An arginine in a loop is the most distinctive feature of this site. It holds a positive charge beside a helix whose exposed face mixes greasy side chains with acidic ones. The target is a BON domain-containing protein from *Actinophytocola xanthii*, and the binder is a nanobody. Every structure and every binding outcome described here is computed from models, not measured at the bench.

Target sequence: MVDENGGREQREEADMSTAVMGLDEEIRERVERAVAAAAPAEHAVVTASVDRGVVLLVGRVEYHATLPAVERAVRAVPGVVEVRNRIGYLWGDGSGRGA

Starting nanobody, the first parent: QVQLQESGGGLVQAGGSLRLSCAGSGRFSDLYFVAWFRQAPGKEREFVSSIYLVVGITVYRDSVKGRFTIARDNAANAVYLQMNSLKPEDTAVYYCAASEYPSTRFYWGQGTQVTVSS

Co-folded model of the target and the binder:
Amino acid sequence: MVDENGGREQREEADMSTAVMGLDEEIRERVERAVAAAAPAEHAVVTASVDRGVVLLVGRVEYHATLPAVERAVRAVPGVVEVRNRIGYLWGDGSGRGA
Amino acid sequence: QVQLQESGGGLVQAGGSLRLSCAGSGRFSDLYFVAWFRQAPGKEREFVSSIYLVVGITVYRDSVKGRFTIARDNAANAVYLQMNSLKPEDTAVYYCAASEYPSTRFYWGQGTQVTVSS
Repeated sequence: MVDENGGREQREEADMSTAVMGLDEEIRERVERAVAAAAPAEHAVVTASVDRGVVLLVGRVEYHATLPAVERAVRAVPGVVEVRNRIGYLWGDGSGRGA
Repeated sequence: QVQLQESGGGLVQAGGSLRLSCAGSGRFSDLYFVAWFRQAPGKEREFVSSIYLVVGITVYRDSVKGRFTIARDNAANAVYLQMNSLKPEDTAVYYCAASEYPSTRFYWGQGTQVTVSS
């Protein structure tokens, strides 16, 4: 027998996930273009994921100084509610490899 | 707690138009997205359209693209669904659903009947 309450709740969550998925994909595409403009691919590997307008950035850029530009560019994308920046860097501002 | 109420449904001839509204009580400004669903008798509920309220990015079910428009009405603290070129297959109870930032909790309206006669 199907659990009526459990099935209804899962169905409603699936419906809302469908409603959000297309919206988040549009934001993700805009974010990736913004990242590419701020950090050319020769010097960066950055992946974006979006959940309800919250953007998670992961990957690596060559220089620490590039990170503020990337984050600023992503925050300016319409639809971005919050940015969680987990991008690392290879080279610091003269201090060597940073954390 | 947010309460959603749909309005604007009714009976219309094929080719006609209706405008549905989804209004929330209280803290509608806390909502970050709204979606419309519909359910015809004997069928599963299906997605129609959705919008992110802050930026206005929208998505539509393929069968309604070009005919339906979802938008925020800032003055009315509501979201509307403009339905043009209506077809008998659009006949259904239409529900709005919404979520507020940052919660994953969903709020559903009571539904409004749309009937399109041939």

Residues are numbered sequentially along each chain, not by an antibody scheme. The arginine is the target's R52. On the neighboring helix, M16, A19, V20, L23 and I27 are the greasy residues, while E12, E13, D15, D24 and E26 carry negative charge. P78, G79 and V81 lie in another loop. In the starting nanobody, CDR1 places Y32 against R52 and F33 against M16 and V20. CDR2 lies over the helix around L23, and CDR3 reaches M16 through F106.

## Mutant 1: I51K + P102R + F106H

This triple mutant is predicted to strengthen binding, and it becomes the parent. In CDR3, F106 packs against the target's E13 and M16; H106 keeps M16 and adds a hydrogen bond to E13. R102 comes near R52, where P102 has no steady partner. In CDR2, residue 51 stays at the edge of L23. Elsewhere, the binder's E44 loses its salt bridge with R11, and V55 loses P78. A polar ring suits a spot that is part greasy, part acidic, which may favor H106, but the three mutations are not separated.

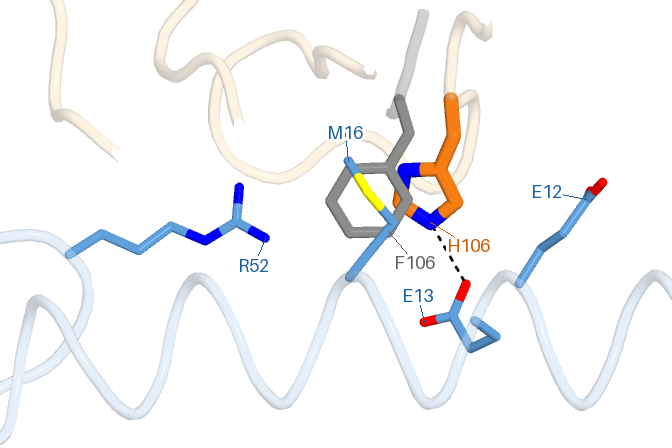
F106H, with the old side chain gray, the new one orange, and target residues E12, E13, M16 and R52 blue. The close-ups each come from a single predicted structure, whose polar contacts are dashed; the text follows the consensus of the predictions, so the two can differ.

## Mutant 2: Y52G + R102G + H106Y

The combination is expected to reduce affinity severely, so the parent stands. In the parent, CDR2 residue Y52 packs on L23, D24, I27 and R52 and hydrogen-bonds to D24. In CDR3, R102 lies near R52, and H106 engages E13 and M16. The model cannot place the mutant reliably, so its contacts are unknown. Glycine has no side chain with which to replace what Y52 and R102 offer, a likely part of the loss, though H106Y may contribute.

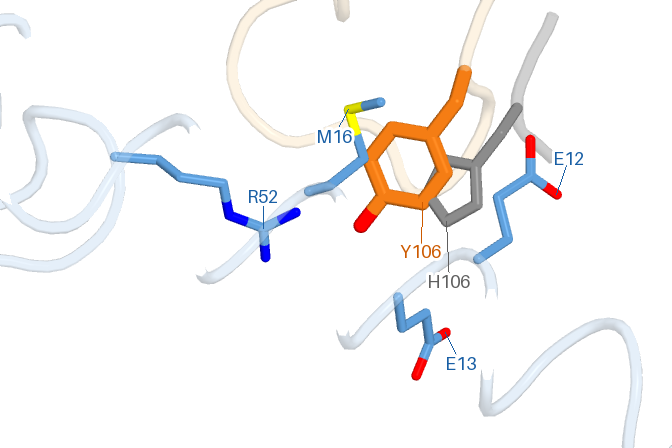
H106Y near target residues E12, E13, M16 and R52.

## Mutant 3: I57K + V59I + S103E

Binding is predicted to weaken greatly, and the parent is kept. Two of the mutations are in CDR2, where I57 packs on L23, E26, I27, P78 and G79, and V59 covers G22 and L23. The third is in CDR3, where S103 lies close to R52 with little contact. No trustworthy placement emerges for the mutant. Lysine puts a charge where I57 meets greasy residues, a plausible cause, but the mutations come together and none can be singled out.

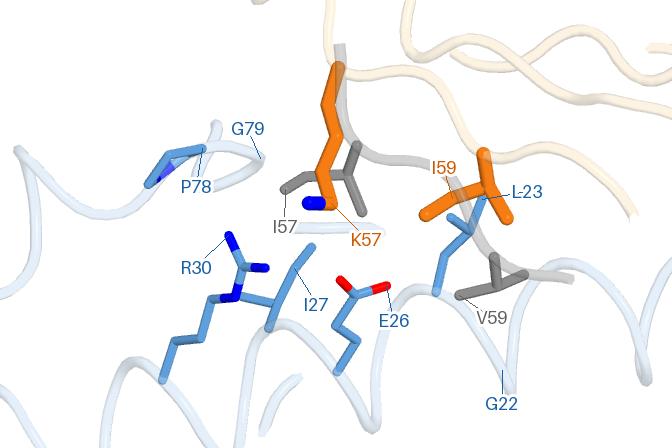
I57K and V59I near target residues G22, L23, E26, I27, R30, P78 and G79.

## Mutant 4: V59K

On its own, this CDR2 mutation is predicted to leave binding about unchanged; the parent stays. V59 packs on G22 and L23. K59 keeps both and adds a salt bridge with E26, a natural pairing of opposite charges. F33 also gains A19 and L23. Against this, S50 loses its hydrogen bond to the backbone of A19, and H106 loses its bond to E13. The gains and losses probably offset each other.

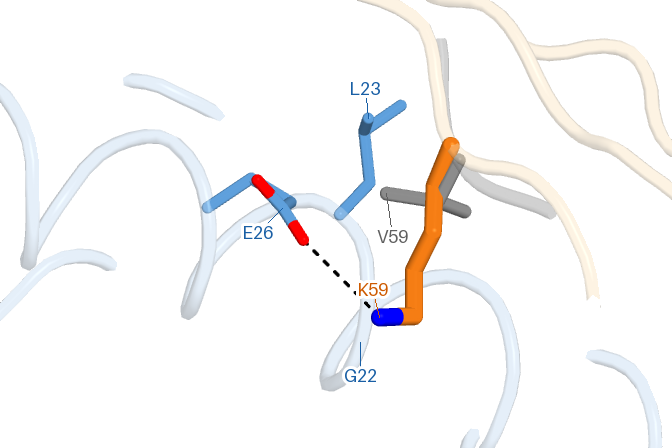
V59K near target residues G22, L23 and E26.

## Mutant 5: Y52W

The mutant scores below the parent, which is retained. W52 still packs on L23, I27 and R52 and adds G53, but the hydrogen bond from Y52 to D24 disappears. Nearby, Y32 loses its hydrogen bond to the backbone of R52, and I57 loses P78. F33, V55 and Y101 gain packing on L23, P78 and V81 respectively. Tryptophan's greater bulk probably disturbs this part of CDR2 more than its extra surface helps.

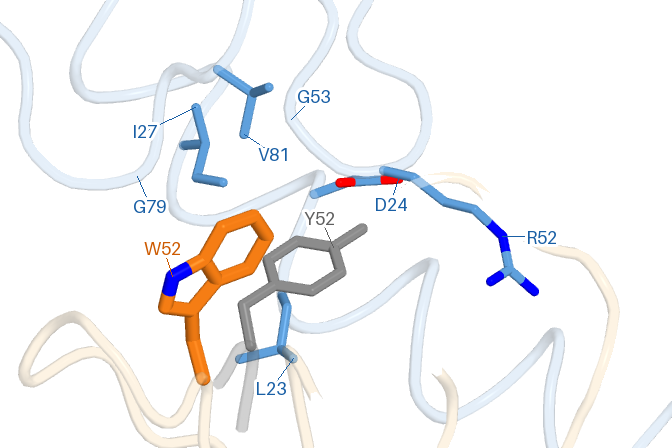
Y52W near target residues L23, D24, I27, R52, G53, G79 and V81.

## Mutant 6: S50L

S50L is expected to reduce affinity by a large margin, and the parent is unchanged. S50, in CDR2, is a small residue that hydrogen-bonds to the backbone of A19 and packs on L23. With leucine there, the modelled complex has no dependable arrangement. Leucine is larger and cannot make a side-chain hydrogen bond, so either property could be at fault.

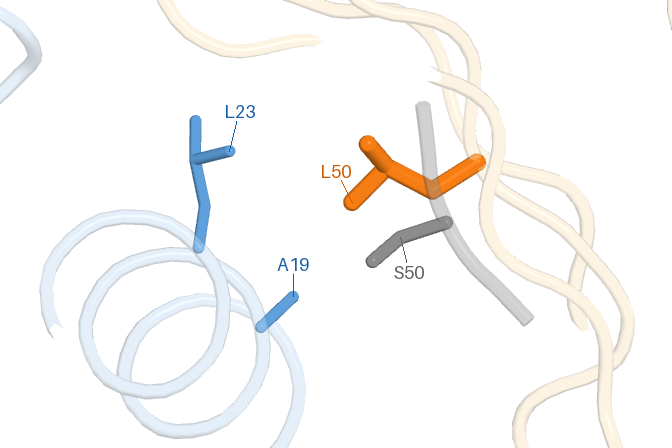
S50L near target residues A19 and L23.

## Mutant 7: K51R

Exchanging one positive side chain for another is predicted to make little difference, and the parent remains. K51 sits in CDR2 at the margin of L23, and R51 does the same. F33 gains packing on L23, without a clear change in predicted binding. The charge is preserved and the direct contact is slight, which fits the neutral result.

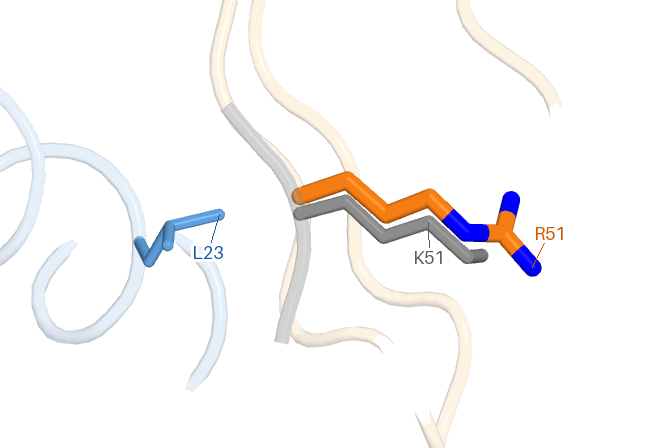
K51R near target residue L23.

## Mutant 8: S50V

This mutant scores far below the parent, which is kept. The position is again the CDR2 serine that bonds to the backbone of A19 and packs on L23. Valine is smaller than leucine, yet it too leaves the model without a reliable complex. Like leucine, it is bulkier than serine and lacks its hydroxyl, so the same inference holds.

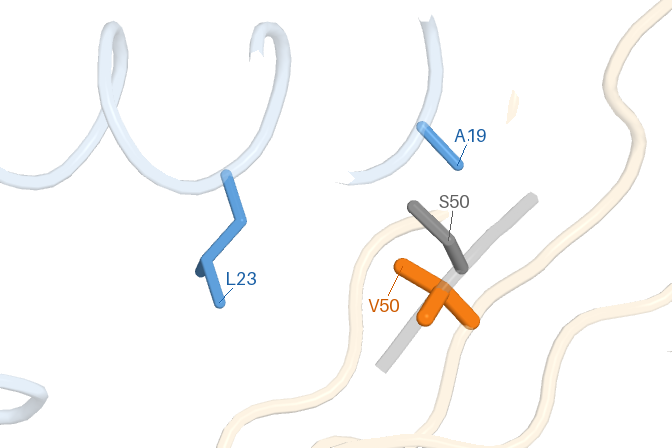
S50V near target residues A19 and L23.

## Mutant 9: V55S + Y101G + T104R

Together these mutations are expected to enhance affinity, and the mutant becomes the parent. In CDR2, V55 packs on G79, while S55 only skirts P78 and G79. In CDR3, Y101 packs on R52 but G101 has no steady contact; T104 lies near E13, whereas R104 packs on R52. F33 gains L23, and F37 in the framework loses M16. The contacts do not readily explain the gain, since R104 sets like charge beside like, and no single mutation can claim it.

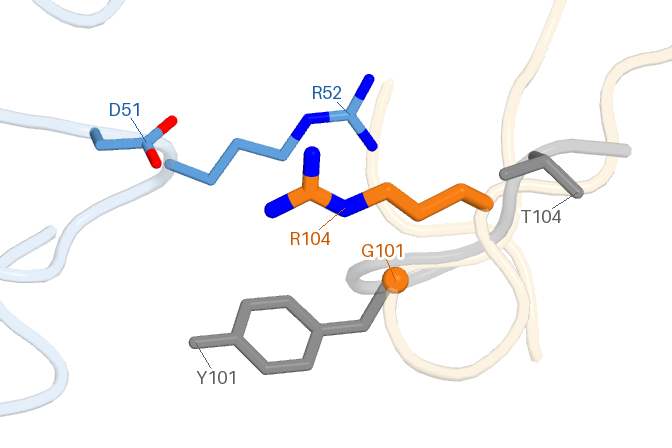
Y101G and T104R near target residues D51 and R52, with the old binder laid onto the new pose.

## Mutant 10: S55T + R104T + H106F

The triple mutant is predicted to weaken binding, so the parent carries on. T55 packs on G79 more firmly than S55 does. T104 gives up the packing of R104 on R52 and merely lies nearby. F106 keeps M16 and adds R52. F37 regains M16, but Y32 loses R52. Replacing two polar CDR3 side chains with less polar ones may cost more than the added packing returns, though the mutations are not isolated.

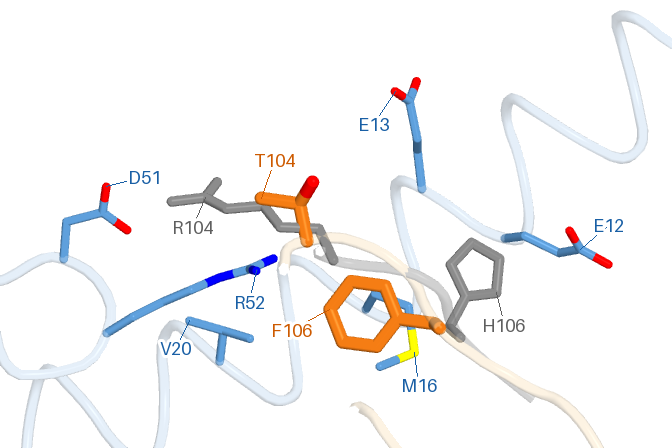
R104T and H106F near target residues E12, E13, M16, V20, D51 and R52.

## Mutant 11: E100W

Predicted binding hardly moves, and the parent is retained. E100, in CDR3, has only a loose contact with R52, and W100 has no steady target contact at all. S103 gains a hydrogen bond from its backbone to R52, while R104 loses its packing there. The side chain at 100 appears to be peripheral, which would explain its tolerance of so large a change.

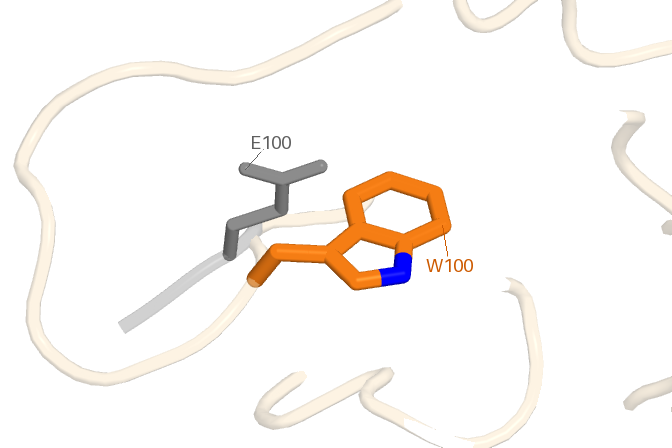
E100W, with no target residue close enough to be drawn.

## Mutant 12: Y52N

Y52N scores above the parent and takes its place. N52 keeps L23 but gives up I27 and the hydrogen bond to D24. Y32 in CDR1 now bonds to D24, packs on V20, and hydrogen-bonds to the backbone of G53 instead of R52. A97 loses M16. The smaller asparagine may leave room for Y32 to take over the polar contact with D24.

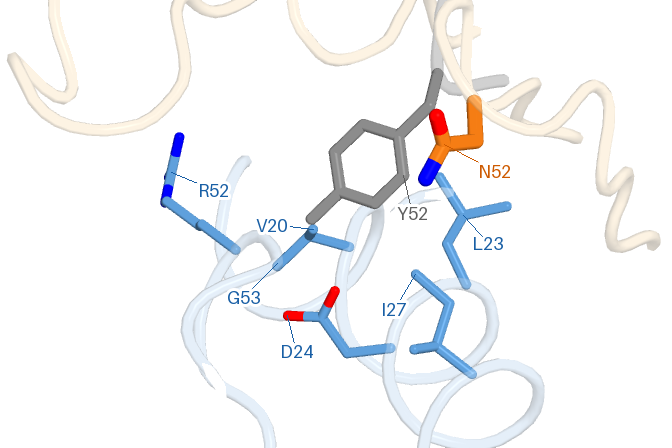
Y52N near target residues V20, L23, D24, I27, R52 and G53.

## Mutant 13: T58S

This CDR2 mutation is predicted to have no clear effect, and the parent stays. T58 has a marginal contact with L23, and S58 has the same. Both side chains are small and carry a hydroxyl, so little changes at the interface.

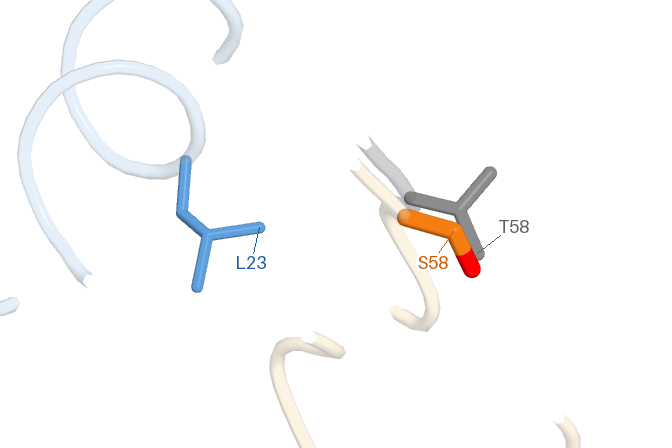
T58S near target residue L23.

## Mutant 14: V54P

V54P is predicted to strengthen binding and becomes the parent. V54, in CDR2, packs on G79; P54 touches P78 and G79 only lightly. Meanwhile Y32 gains a hydrogen bond to the backbone of G79, and I57 gains packing on I27. The benefit seems to come through these neighbors rather than from proline's own contacts, but how it does so is not settled.

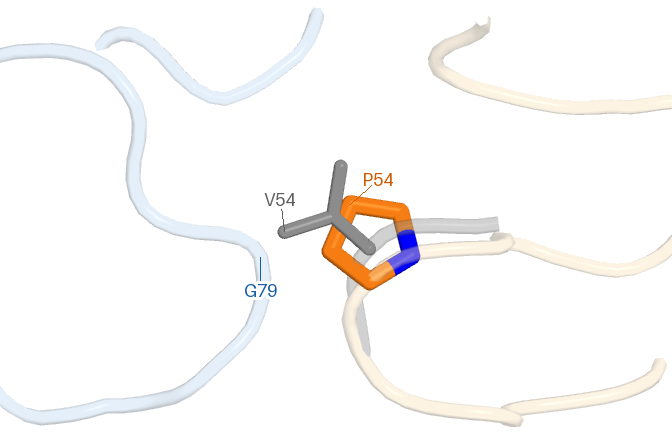
V54P near target residue G79.

## Mutant 15: A35L

A35L is expected to reduce affinity sharply, leaving the parent in place. A35 sits at the end of CDR1, just within reach of A19. L35 packs on both M16 and A19, and F33, R104 and H106 also gain contacts. But Y32 loses V20 and its hydrogen bond to D24, and F33 loses A19. The larger side chain probably crowds its neighbors out of place.

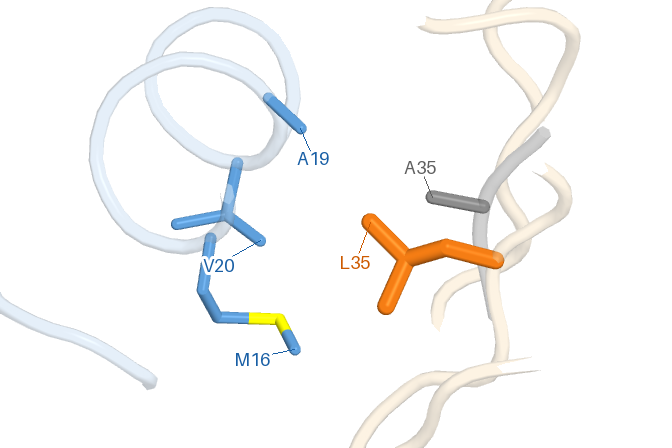
A35L near target residues M16, A19 and V20.

## Mutant 16: T58S

Made now on the newer parent, T58S again scores about level with it, and the parent stands. Serine, like threonine, stays at the fringe of L23. The similar size and polarity of the two again fit the lack of change.

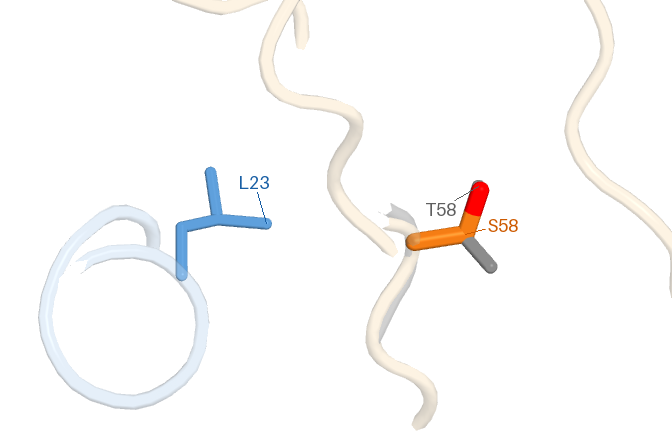
T58S near target residue L23, in the newer parent.

## The best design

The best design overall is the V54P mutant, which also carries I51K, Y52N, V55S, Y101G, P102R, T104R and F106H. It is predicted to bind far more strongly than the starting nanobody.

Final sequence: QVQLQESGGGLVQAGGSLRLSCAGSGRFSDLYFVAWFRQAPGKEREFVSSKNLPSGITVYRDSVKGRFTIARDNAANAVYLQMNSLKPEDTAVYYCAASEGRSRRHYWGQGTQVTVSS

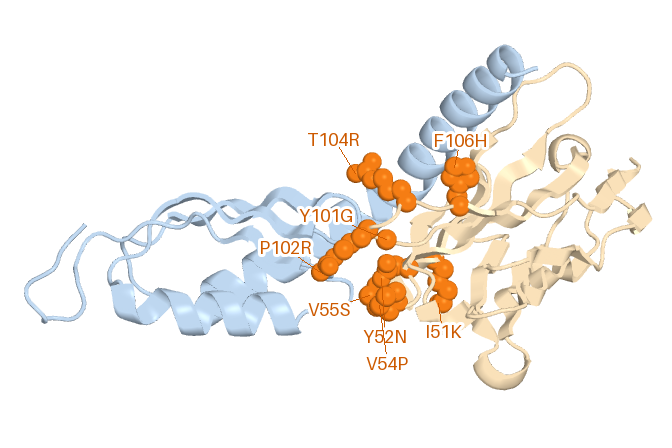
The whole final complex, with the target pale blue, the binder pale orange, and side chains that differ from the start shown as orange spheres.

## What this target wants from a binder

The predictions favor a greasy core with polar contacts around it. F33 covers M16, A19, V20 and L23, while I57 and V59 line the helix from G22 to R30. Position 59 also tolerates lysine; lysine at 57 appears only in a failed combination, so its own effect is unknown.

Small residues matter where the chains meet closely. Serine at 50 bonds to the backbone of A19, and both larger, greasy replacements fail badly in the models. Alanine at 35 is likewise favored over leucine. At 52, asparagine is preferred to tyrosine, and tryptophan is worse; Y32 can then hydrogen-bond to D24.

Around the acidic residues, polar or positive side chains look useful. In the final model, H106 bonds to E12, R102 pairs with E82, and R104 pairs with D51 despite lying against R52. Support for these three comes only from combined mutations, so their separate worth is uncertain. Positions 51, 58 and 100 tolerate the single changes tried and offer little leverage. The main things to avoid are added bulk at 35, 50 or 52 and the loss of Y32's polar contacts.